# Fitting a minibinder to a Jeotgalibacillus DinB family protein

The site on this DinB family protein from Jeotgalibacillus posed a mixed chemical problem. Aromatic rings and histidines lay alongside charged and amide side chains, so a binder had to cover nonpolar surface while leaving polar groups with hydrogen-bond partners or access to water.

Target sequence: MNKKEWFVHNETYLHWLNQLNTMDKDTFFAPLAEGKWSVAAIVSHLGAWDRYSLEERVPFVKEGASLSRYPDFQAFNQKAWDDAHSGKSREDIIREAVTQREKLIEKAKTFNEEQWNIRFTIGKQEMTFEEYITGFAEHDEHHMKQLSEKSHN

Starting minibinder, 92 residues: DDDDDDDDDGLDELFDELLREFDFDDDMRRMLDEFRRRLKELRREVRRAGGDSDDARDELERYIEKFLFRFGWFAPVDGSEPFRLVEKIISQ

Co-folded model of the target and the binder:
């Protein structure tokens, strides 16, 4: 996903996030199905990984950088679930996720076309910035599809 | 050498259990199917490499790390049961 495509994706993504404010509040906090997460938890999870990227990854991306391995993803994800079900409103959960993505978009705008191909390492994974940021779009699309299937039921 | 396929049979049984016991969506099922295929291929490469196994083992370890992150990132589910089976698969 090149730079232009990634910014176009984010227009769709932010629109999708904001449309979740029209979802029934009880539906927003209910599990999607037995043993599955709620919309609230998934939105919190999306925002939490954006915040992690902004704090621990993107500021340190430079040619040949070696960044720390991924956190314990089970514990990290559980924190996002706990935050979503901590008494926050639907509106606040959505606003927080939108804010983190808007910040990620603004930071990514500072990367020119050559910097979009900066090579670096996370743990044992060598990647370009393009590959790194494309992963967020793939992850977004996965959850957008997951929640769209819920809406069609 | 003749027992290499026995290790793959044990892996197939664990993958079958994982896919049978948990209700994964299509994206997650495709991710697990690719992981099964690549894990078996990379483990065979490590066995074939013998004394030159450092490069092959490093590739296997990189692939496992990549999968663990993507699996955990894409599949936020209640409880830890799917991850216990994935960890068991990796430890084979």
């Amino acid at each position: 996903m090149n730079k232009k495509e990634w910014f176009v994706h984010n227009e769709t993504y932010l629109h999708w996030l904001n449309q979740l404010n029209t979802m029934d509040k009880d539906t927003f906090f209910a599990p999607l199905a037995e043993g599955k997460w709620s919309v609230a938890a998934i939105v919190s999870h999306l925002g939490a990984w954006d915040r992690y990227s902004l704090e621990e990854r993107v500021p340190f991306v430079k040619e040949g950088a070696s960044l720390s391995r991924y956190p314990d993803f089970q514990a990290f994800n559980q924190k996002a679930w706990d935050d979503a079900h901590s008494g926050k409103s639907r509106e606040d959960i959505i606003r927080e996720a939108v804010t983190q993505r808007e910040k990620l978009i603004e930071k990514a705008k500072t990367f020119n076309e050559e910097q979009w191909n900066i090579r670096f390492t996370i743990g044992k994974q060598e990647m370009t910035f393009e590959e790194y940021i494309t992963g967020f779009a793939e992850h977004d699309e996965h959850h957008m599809k997951q929640l769209s299937e819920k809406s069609h039921n | 050498d003749d027992d290499d396929d026995d290790d793959d049979d044990g892996l197939d049984e664990l993958f079958d259990e994982l896919l049978r016991e948990f209700d994964f969506d299509d994206d997650m099922r495709r991710m697990l199917d690719e992981f099964r295929r690549r894990l078996k291929e990379l483990r065979r490469e490590v066995r074939r490499a013998g004394g030159d196994s450092d490069d092959a083992r490093d590739e296997l370890e990189r692939y496992i790390e990549k999968f663990l992150f993507r699996f955990g990132w894409f599949a936020p589910v209640d409880g830890s049961e799917p991850f216990r089976l994935v960890e068991k698969i990796i430890s084979q």

All structures and effects on binding here were computed, judged from predicted interfaces rather than measured. The starting binder met the target mainly through helix 3, with further contacts from helices 2 and 4 and a loop. Each variant was made from, and compared with, the best design so far, called the parent. Target residues are labelled as such, and all others belong to the binder.

## Variant 1: F74K

F74, in helix 3, lay against target E138, H139 and H142, and its backbone hydrogen-bonded to the last of these. The predicted effect of lysine was negative, and the parent stayed. K74 touched only target H142, and the salt bridge from R70 to target E138 disappeared. A flexible, charged chain probably covered the histidines less well than a flat ring.

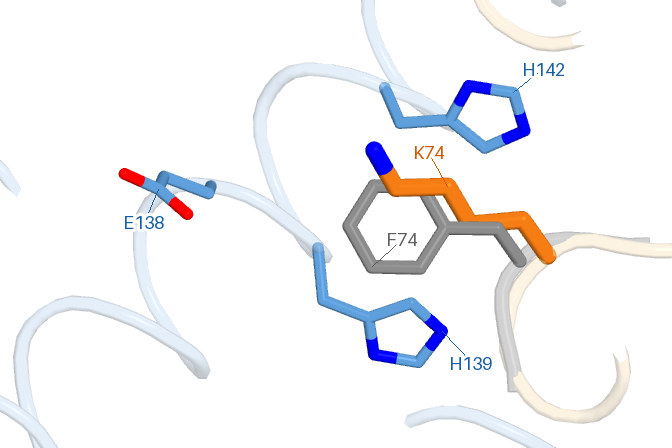
F74K with target E138, H139 and H142, showing the old side chain in gray, the new one in orange and target residues in blue. Dashes in these pictures mark polar contacts in a single prediction; some don't hold up in repeat predictions, and the text doesn't count them.

## Variant 2: K66R/E87R

K66 in helix 3 rested against target Q125, while E87 in helix 4 had no consistent partner. The pair was predicted to be tolerated, without gain, and was not kept. R66 hydrogen-bonded to target Q125 and R87 to target Q74, but E65 lost its bond to the backbone of target K124. The new bonds may have offered little over bonds to water.

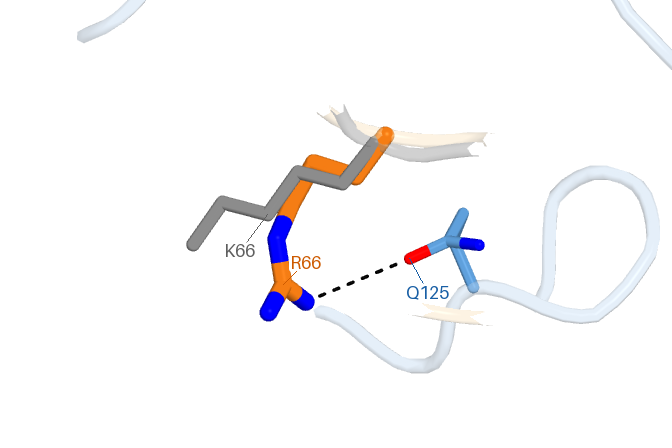
K66R beside target Q125.

## Variant 3: G51P/P76V

G51 sat in a loop without steady target contact, and P76 in helix 3 touched target W37, H45 and H143. The modelled interface improved, making this variant the parent. P51 stayed out of contact, and V76 retained target W37 and H45. E61 settled against target K124, while V77 lost its backbone bond to target W37. Proline may have stiffened the loop, or valine may have suited the helix better, but neither change was tested alone.

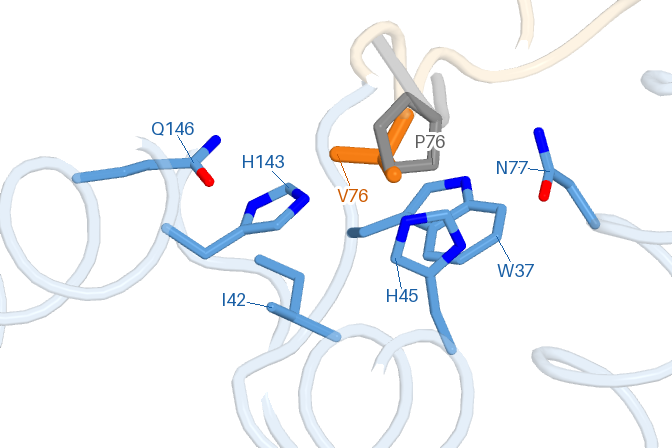
P76V among target W37, I42, H45, N77, H143 and Q146.

## Variant 4: E61R/F69W

In helix 3, E61 formed a salt bridge with target K124, and F69 met target Y70 and F73. These changes were predicted to be damaging and were dropped. R61 found no steady partner, and W69 reached only the same rings as before. Replacing an acid with a base near a lysine was a plausible cost, though the larger ring could also have contributed.

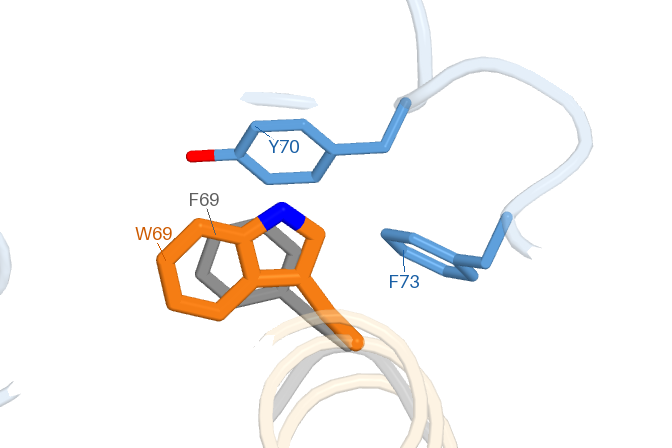
F69W with target Y70 and F73.

## Variant 5: G72L/F74H

The backbone of G72, in helix 3, hydrogen-bonded to target N77, while F74 covered target E138, H139 and H142. The modelled interface deteriorated sharply, so the parent stood. L72 touched target F73 but lacked the backbone bond, H74 no longer reached target E138, and W73 lost a hydrogen bond to target H139. Leucine's bulk or histidine's polarity may have unsettled this stretch.

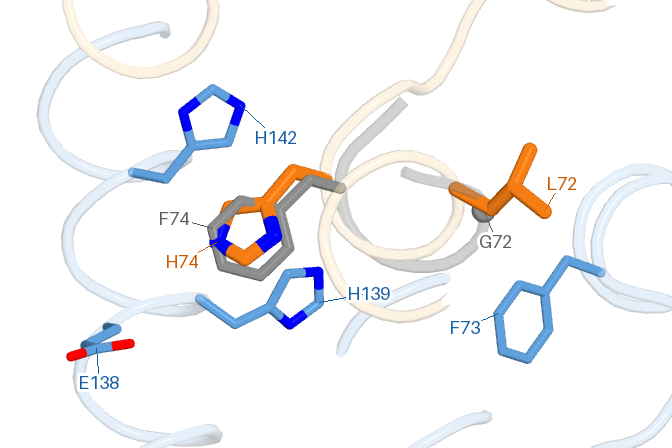
G72L and F74H near target F73, E138, H139 and H142.

## Variant 6: E65Y/V76M

E65 in helix 3 lay along target G123 and K124 and hydrogen-bonded to target K124 and Q125. V76 touched target W37 and H45. A strongly negative predicted effect ruled the pair out. Y65 traded the old hydrogen bonds for one to target R69, and M76 added contact with target H143. Lost bonds to the target backbone, or crowding at position 76, could explain the result.

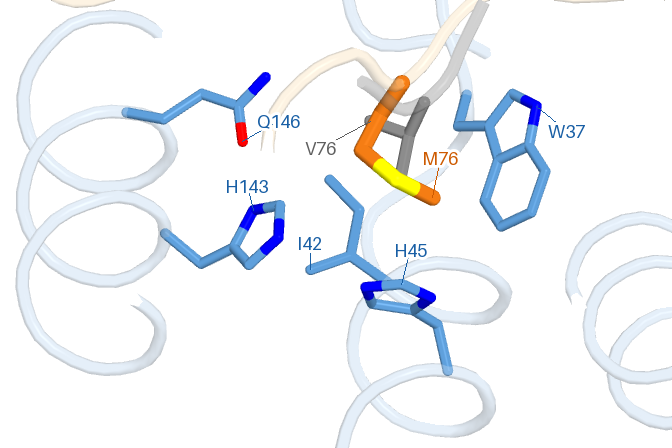
V76M among target W37, I42, H45, H143 and Q146.

## Variant 7: W73F

W73, in helix 3, nestled against target W49, G135, F136 and H139. Phenylalanine was predicted to be damaging, and tryptophan stayed. The smaller ring preserved the backbone bonds to target H45 and H139, but lost contact with target G135 and the side-chain hydrogen bond to target H139. This suggested that the indole's size or its NH group mattered.

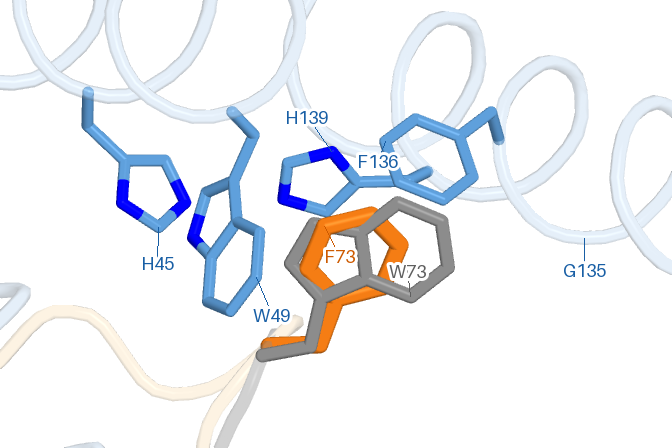
W73F with target H45, W49, G135, F136 and H139.

## Variant 8: F69T/V76L

F69 leaned on target Y70 and F73, and V76 on target W37 and H45. The predicted effect was negative, leaving the parent in place. T69 kept its partners and L76 also reached target N77 and H143, yet hydrogen bonds from E65 to target Q125 and from W73 to target H139 were lost. Redistributing bulk along the helix may have shifted its seating.

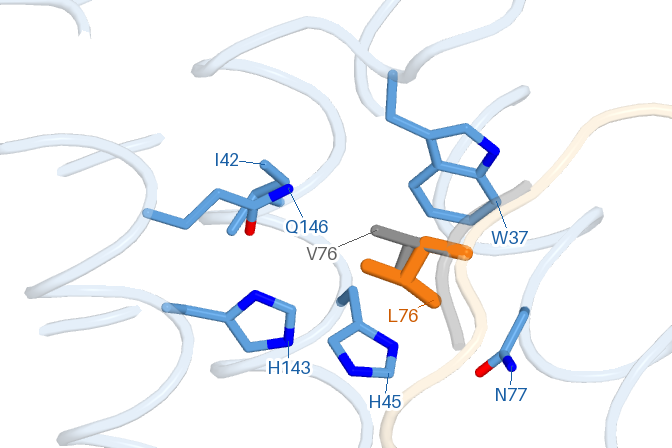
V76L among target W37, I42, H45, N77, H143 and Q146.

## Variant 9: E65R/W73M

E65 hydrogen-bonded to target K124 and Q125, while W73 lay against target W49, G135, F136 and H139. This combination was predicted to be severely damaging and was discarded. R65 still touched target K124 but made no hydrogen bonds, and R62 lost its hold on target K124 and Q125. M73 gained target F73 but lacked the side-chain bond to target H139. Charge repulsion and loss of the indole were both plausible causes.

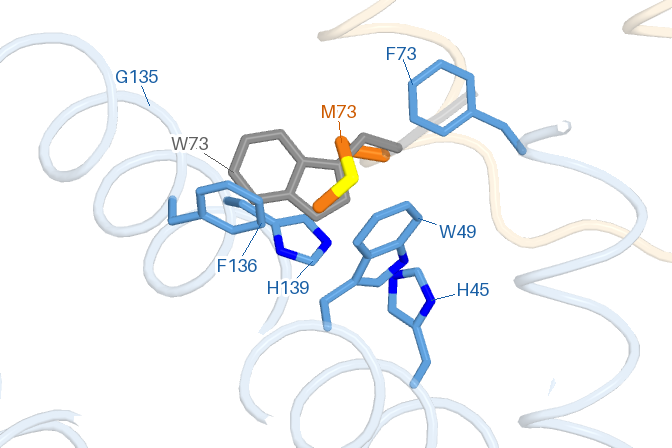
W73M with target H45, W49, F73, G135, F136 and H139.

## Variant 10: F74G/A75G

F74 covered target E138, H139 and H142, whereas its helix neighbour A75 had no steady target contact. The predicted effect was large and negative, and the parent remained. The binder could not be placed reliably, so no new contacts could be read. Adjacent glycines removed the ring and probably loosened the helix too.

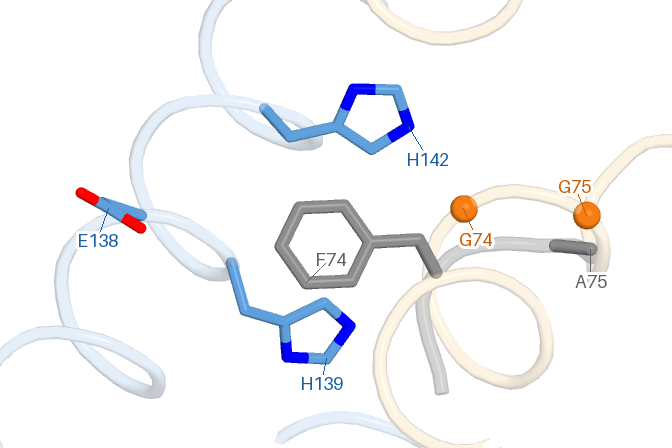
F74G and A75G with target E138, H139 and H142.

## Variant 11: D78L

D78, in helix 3, only grazed target G35 and K36. With leucine the modelled interface deteriorated, and the change was rejected. L78 rested against target K36, but D23 lost its backbone bond to that lysine, D27 its hydrogen bond to target H142, and M28 its contact with the same histidine. The local gain apparently came with a shift that cost contacts elsewhere.

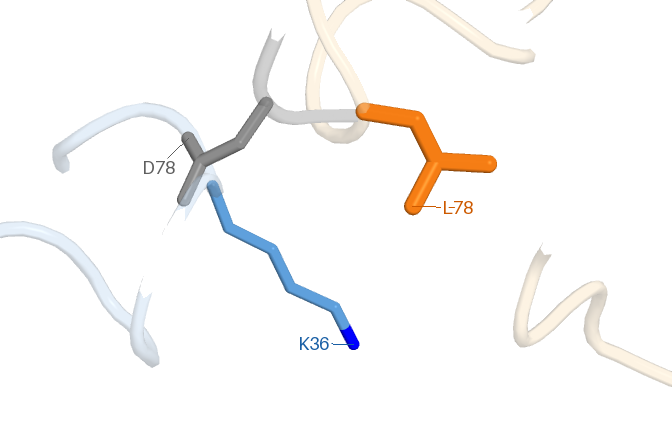
D78L beside target K36, with the old binder laid onto the new pose.

## Variant 12: R48E

R48, in helix 2, had no regular contact with the target. Reversing its charge was predicted to be neutral, and the parent was retained. E48 also stayed clear, which likely explained the indifference. Backbone bonds appeared from V77 to target W37 and from D78 to target G35 without an overall gain.

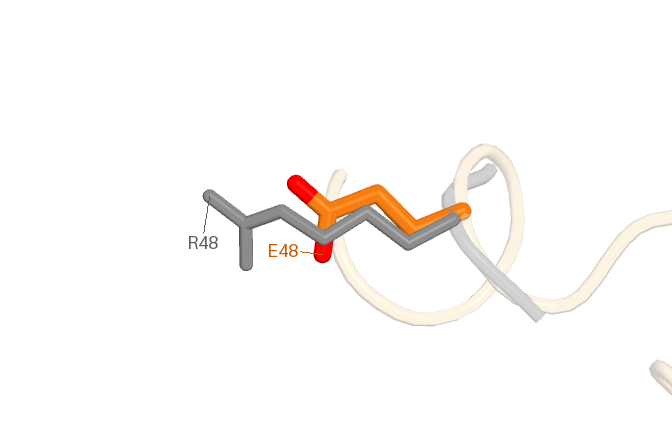
R48E, with no target residue close enough to draw.

## Variant 13: F74Y

The F74 ring lay across target E138, H139 and H142. Tyrosine was predicted to be tolerated but was not carried forward. Y74 stayed against both histidines and hydrogen-bonded to the backbone of target H139, while losses elsewhere included the R70 salt bridge to target E138. Keeping a six-membered aromatic ring probably preserved what lysine had lost.

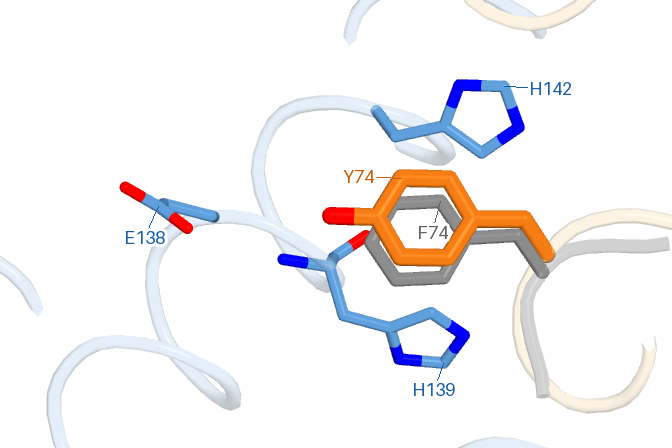
F74Y with target E138, H139 and H142.

## Variant 14: E61D/R70K

E61 and R70, both in helix 3, formed salt bridges with target K124 and E138, respectively. The modelled interface fared about the same, so the parent stayed. D61 merely touched target K124 and K70 had no steady partner, while V77 and D78 gained backbone bonds to target W37 and G35. Either the bridges contributed little or the new bonds offset their loss.

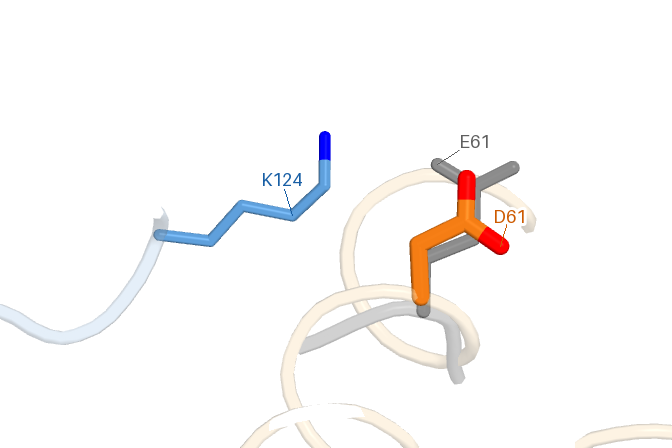
E61D beside target K124.

## Variant 15: D27E

D27 in helix 2 hydrogen-bonded to target H142 and paired with target K145. Lengthening the acid had essentially no predicted effect, and aspartate was kept. E27 held the hydrogen bond and leaned against the histidine but gave up the salt bridge, apparently an even trade.

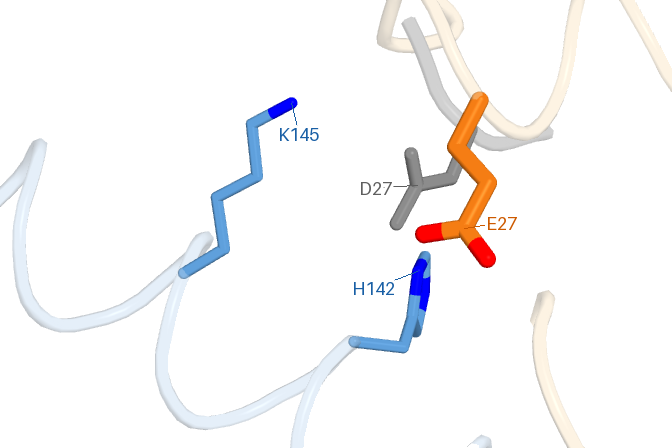
D27E with target H142 and K145.

## Variant 16: D23N/R70Y

Loop residue D23 made a backbone hydrogen bond to target K36, and R70 paired with target E138. The changes were predicted to be highly damaging and were abandoned. N23 only brushed the lysine, Y70 had no consistent partner, and M28 left target H142. Variants 13 and 14 had tolerated losing the same salt bridge, so that loss alone seemed insufficient. The contacts did not fully explain so large a decline.

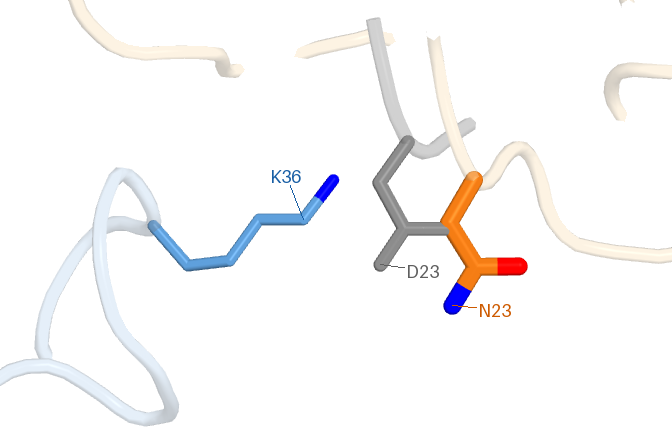
D23N beside target K36.

## Variant 17: G72S

G72 met the target through its backbone hydrogen bond to target N77. Serine was predicted to be advantageous, and this variant became the parent. S72 kept that bond and added contact with target F73, while W73 gained a backbone bond to target H143. Hydrogen bonds from D23 to target K36 and from D27 to target H142 were lost. A small side chain may have filled spare room while preserving the backbone bond that the leucine-containing variant lacked.

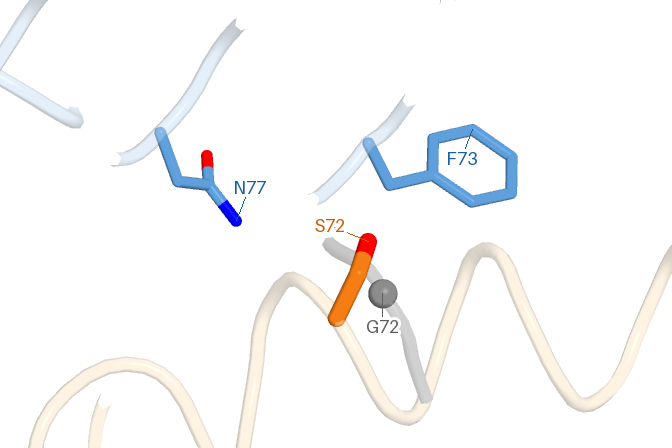
G72S with target F73 and N77.

## Variant 18: W73F/S80P

In this parent, W73 touched target W49, F136 and H139, and S80 in helix 4 skimmed target Q74. The modelled interface deteriorated greatly, and neither change was kept. Binder F73 retained those partners and P80 remained marginal, while F69 exchanged target W49 for target F136. These modest shifts explained little. The smaller ring probably carried a cost, as in variant 7, and proline may have added backbone strain.

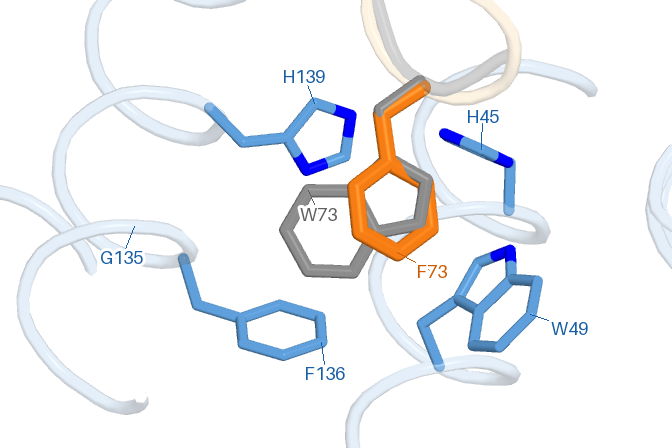
W73F with target H45, W49, G135, F136 and H139.

## The final design and what the target wants

The best design was variant 17, carrying G51P/G72S/P76V. Its interface was confidently modelled and was predicted to be far better than the starting one.

Final sequence: DDDDDDDDDGLDELFDELLREFDFDDDMRRMLDEFRRRLKELRREVRRAGPDSDDARDELERYIEKFLFRFSWFAVVDGSEPFRLVEKIISQ

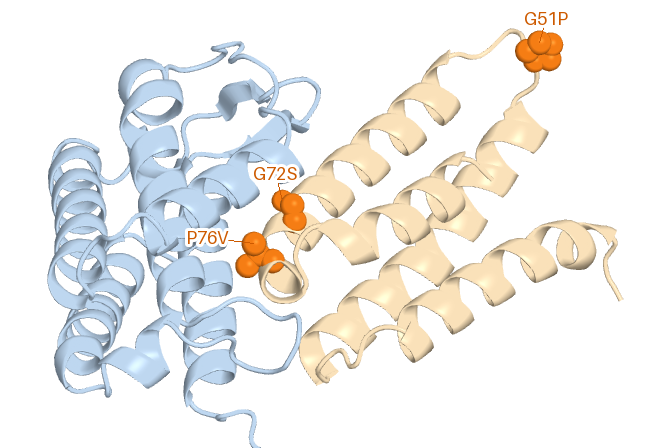
The whole final complex, with the target in pale blue, the binder in pale orange and the side chains changed by G51P/G72S/P76V as orange spheres.

The predictions favored an aromatic centre on helix 3. Position 73 did best with tryptophan against target W49, F136 and H139, and position 74 accepted phenylalanine or tyrosine over target H139 and H142. Next to them, position 72 favored a small serine that touched target F73 while keeping its backbone bond to target N77. Single changes supported each of these preferences.

Evidence for the surrounding positions came from paired changes and was less certain. It favored phenylalanine at 69 against the target's aromatic rings, valine at 76 against target W37 and H45 together with proline at loop position 51, and acids at 61 and 65 near target K124 and R69. Individual salt bridges appeared negotiable when the charge was conserved.

The predictions argued against shrinking the ring at 73, lysine at 74 and leucine at 78. More tentatively, they disfavored positive charge at 61 or 65, larger side chains at 72 or 76, adjacent glycines in helix 3, proline at 80 and the D23N/R70Y pair. Extra contacts were a poor guide by themselves, since several variants gained them locally while the modelled interface as a whole deteriorated.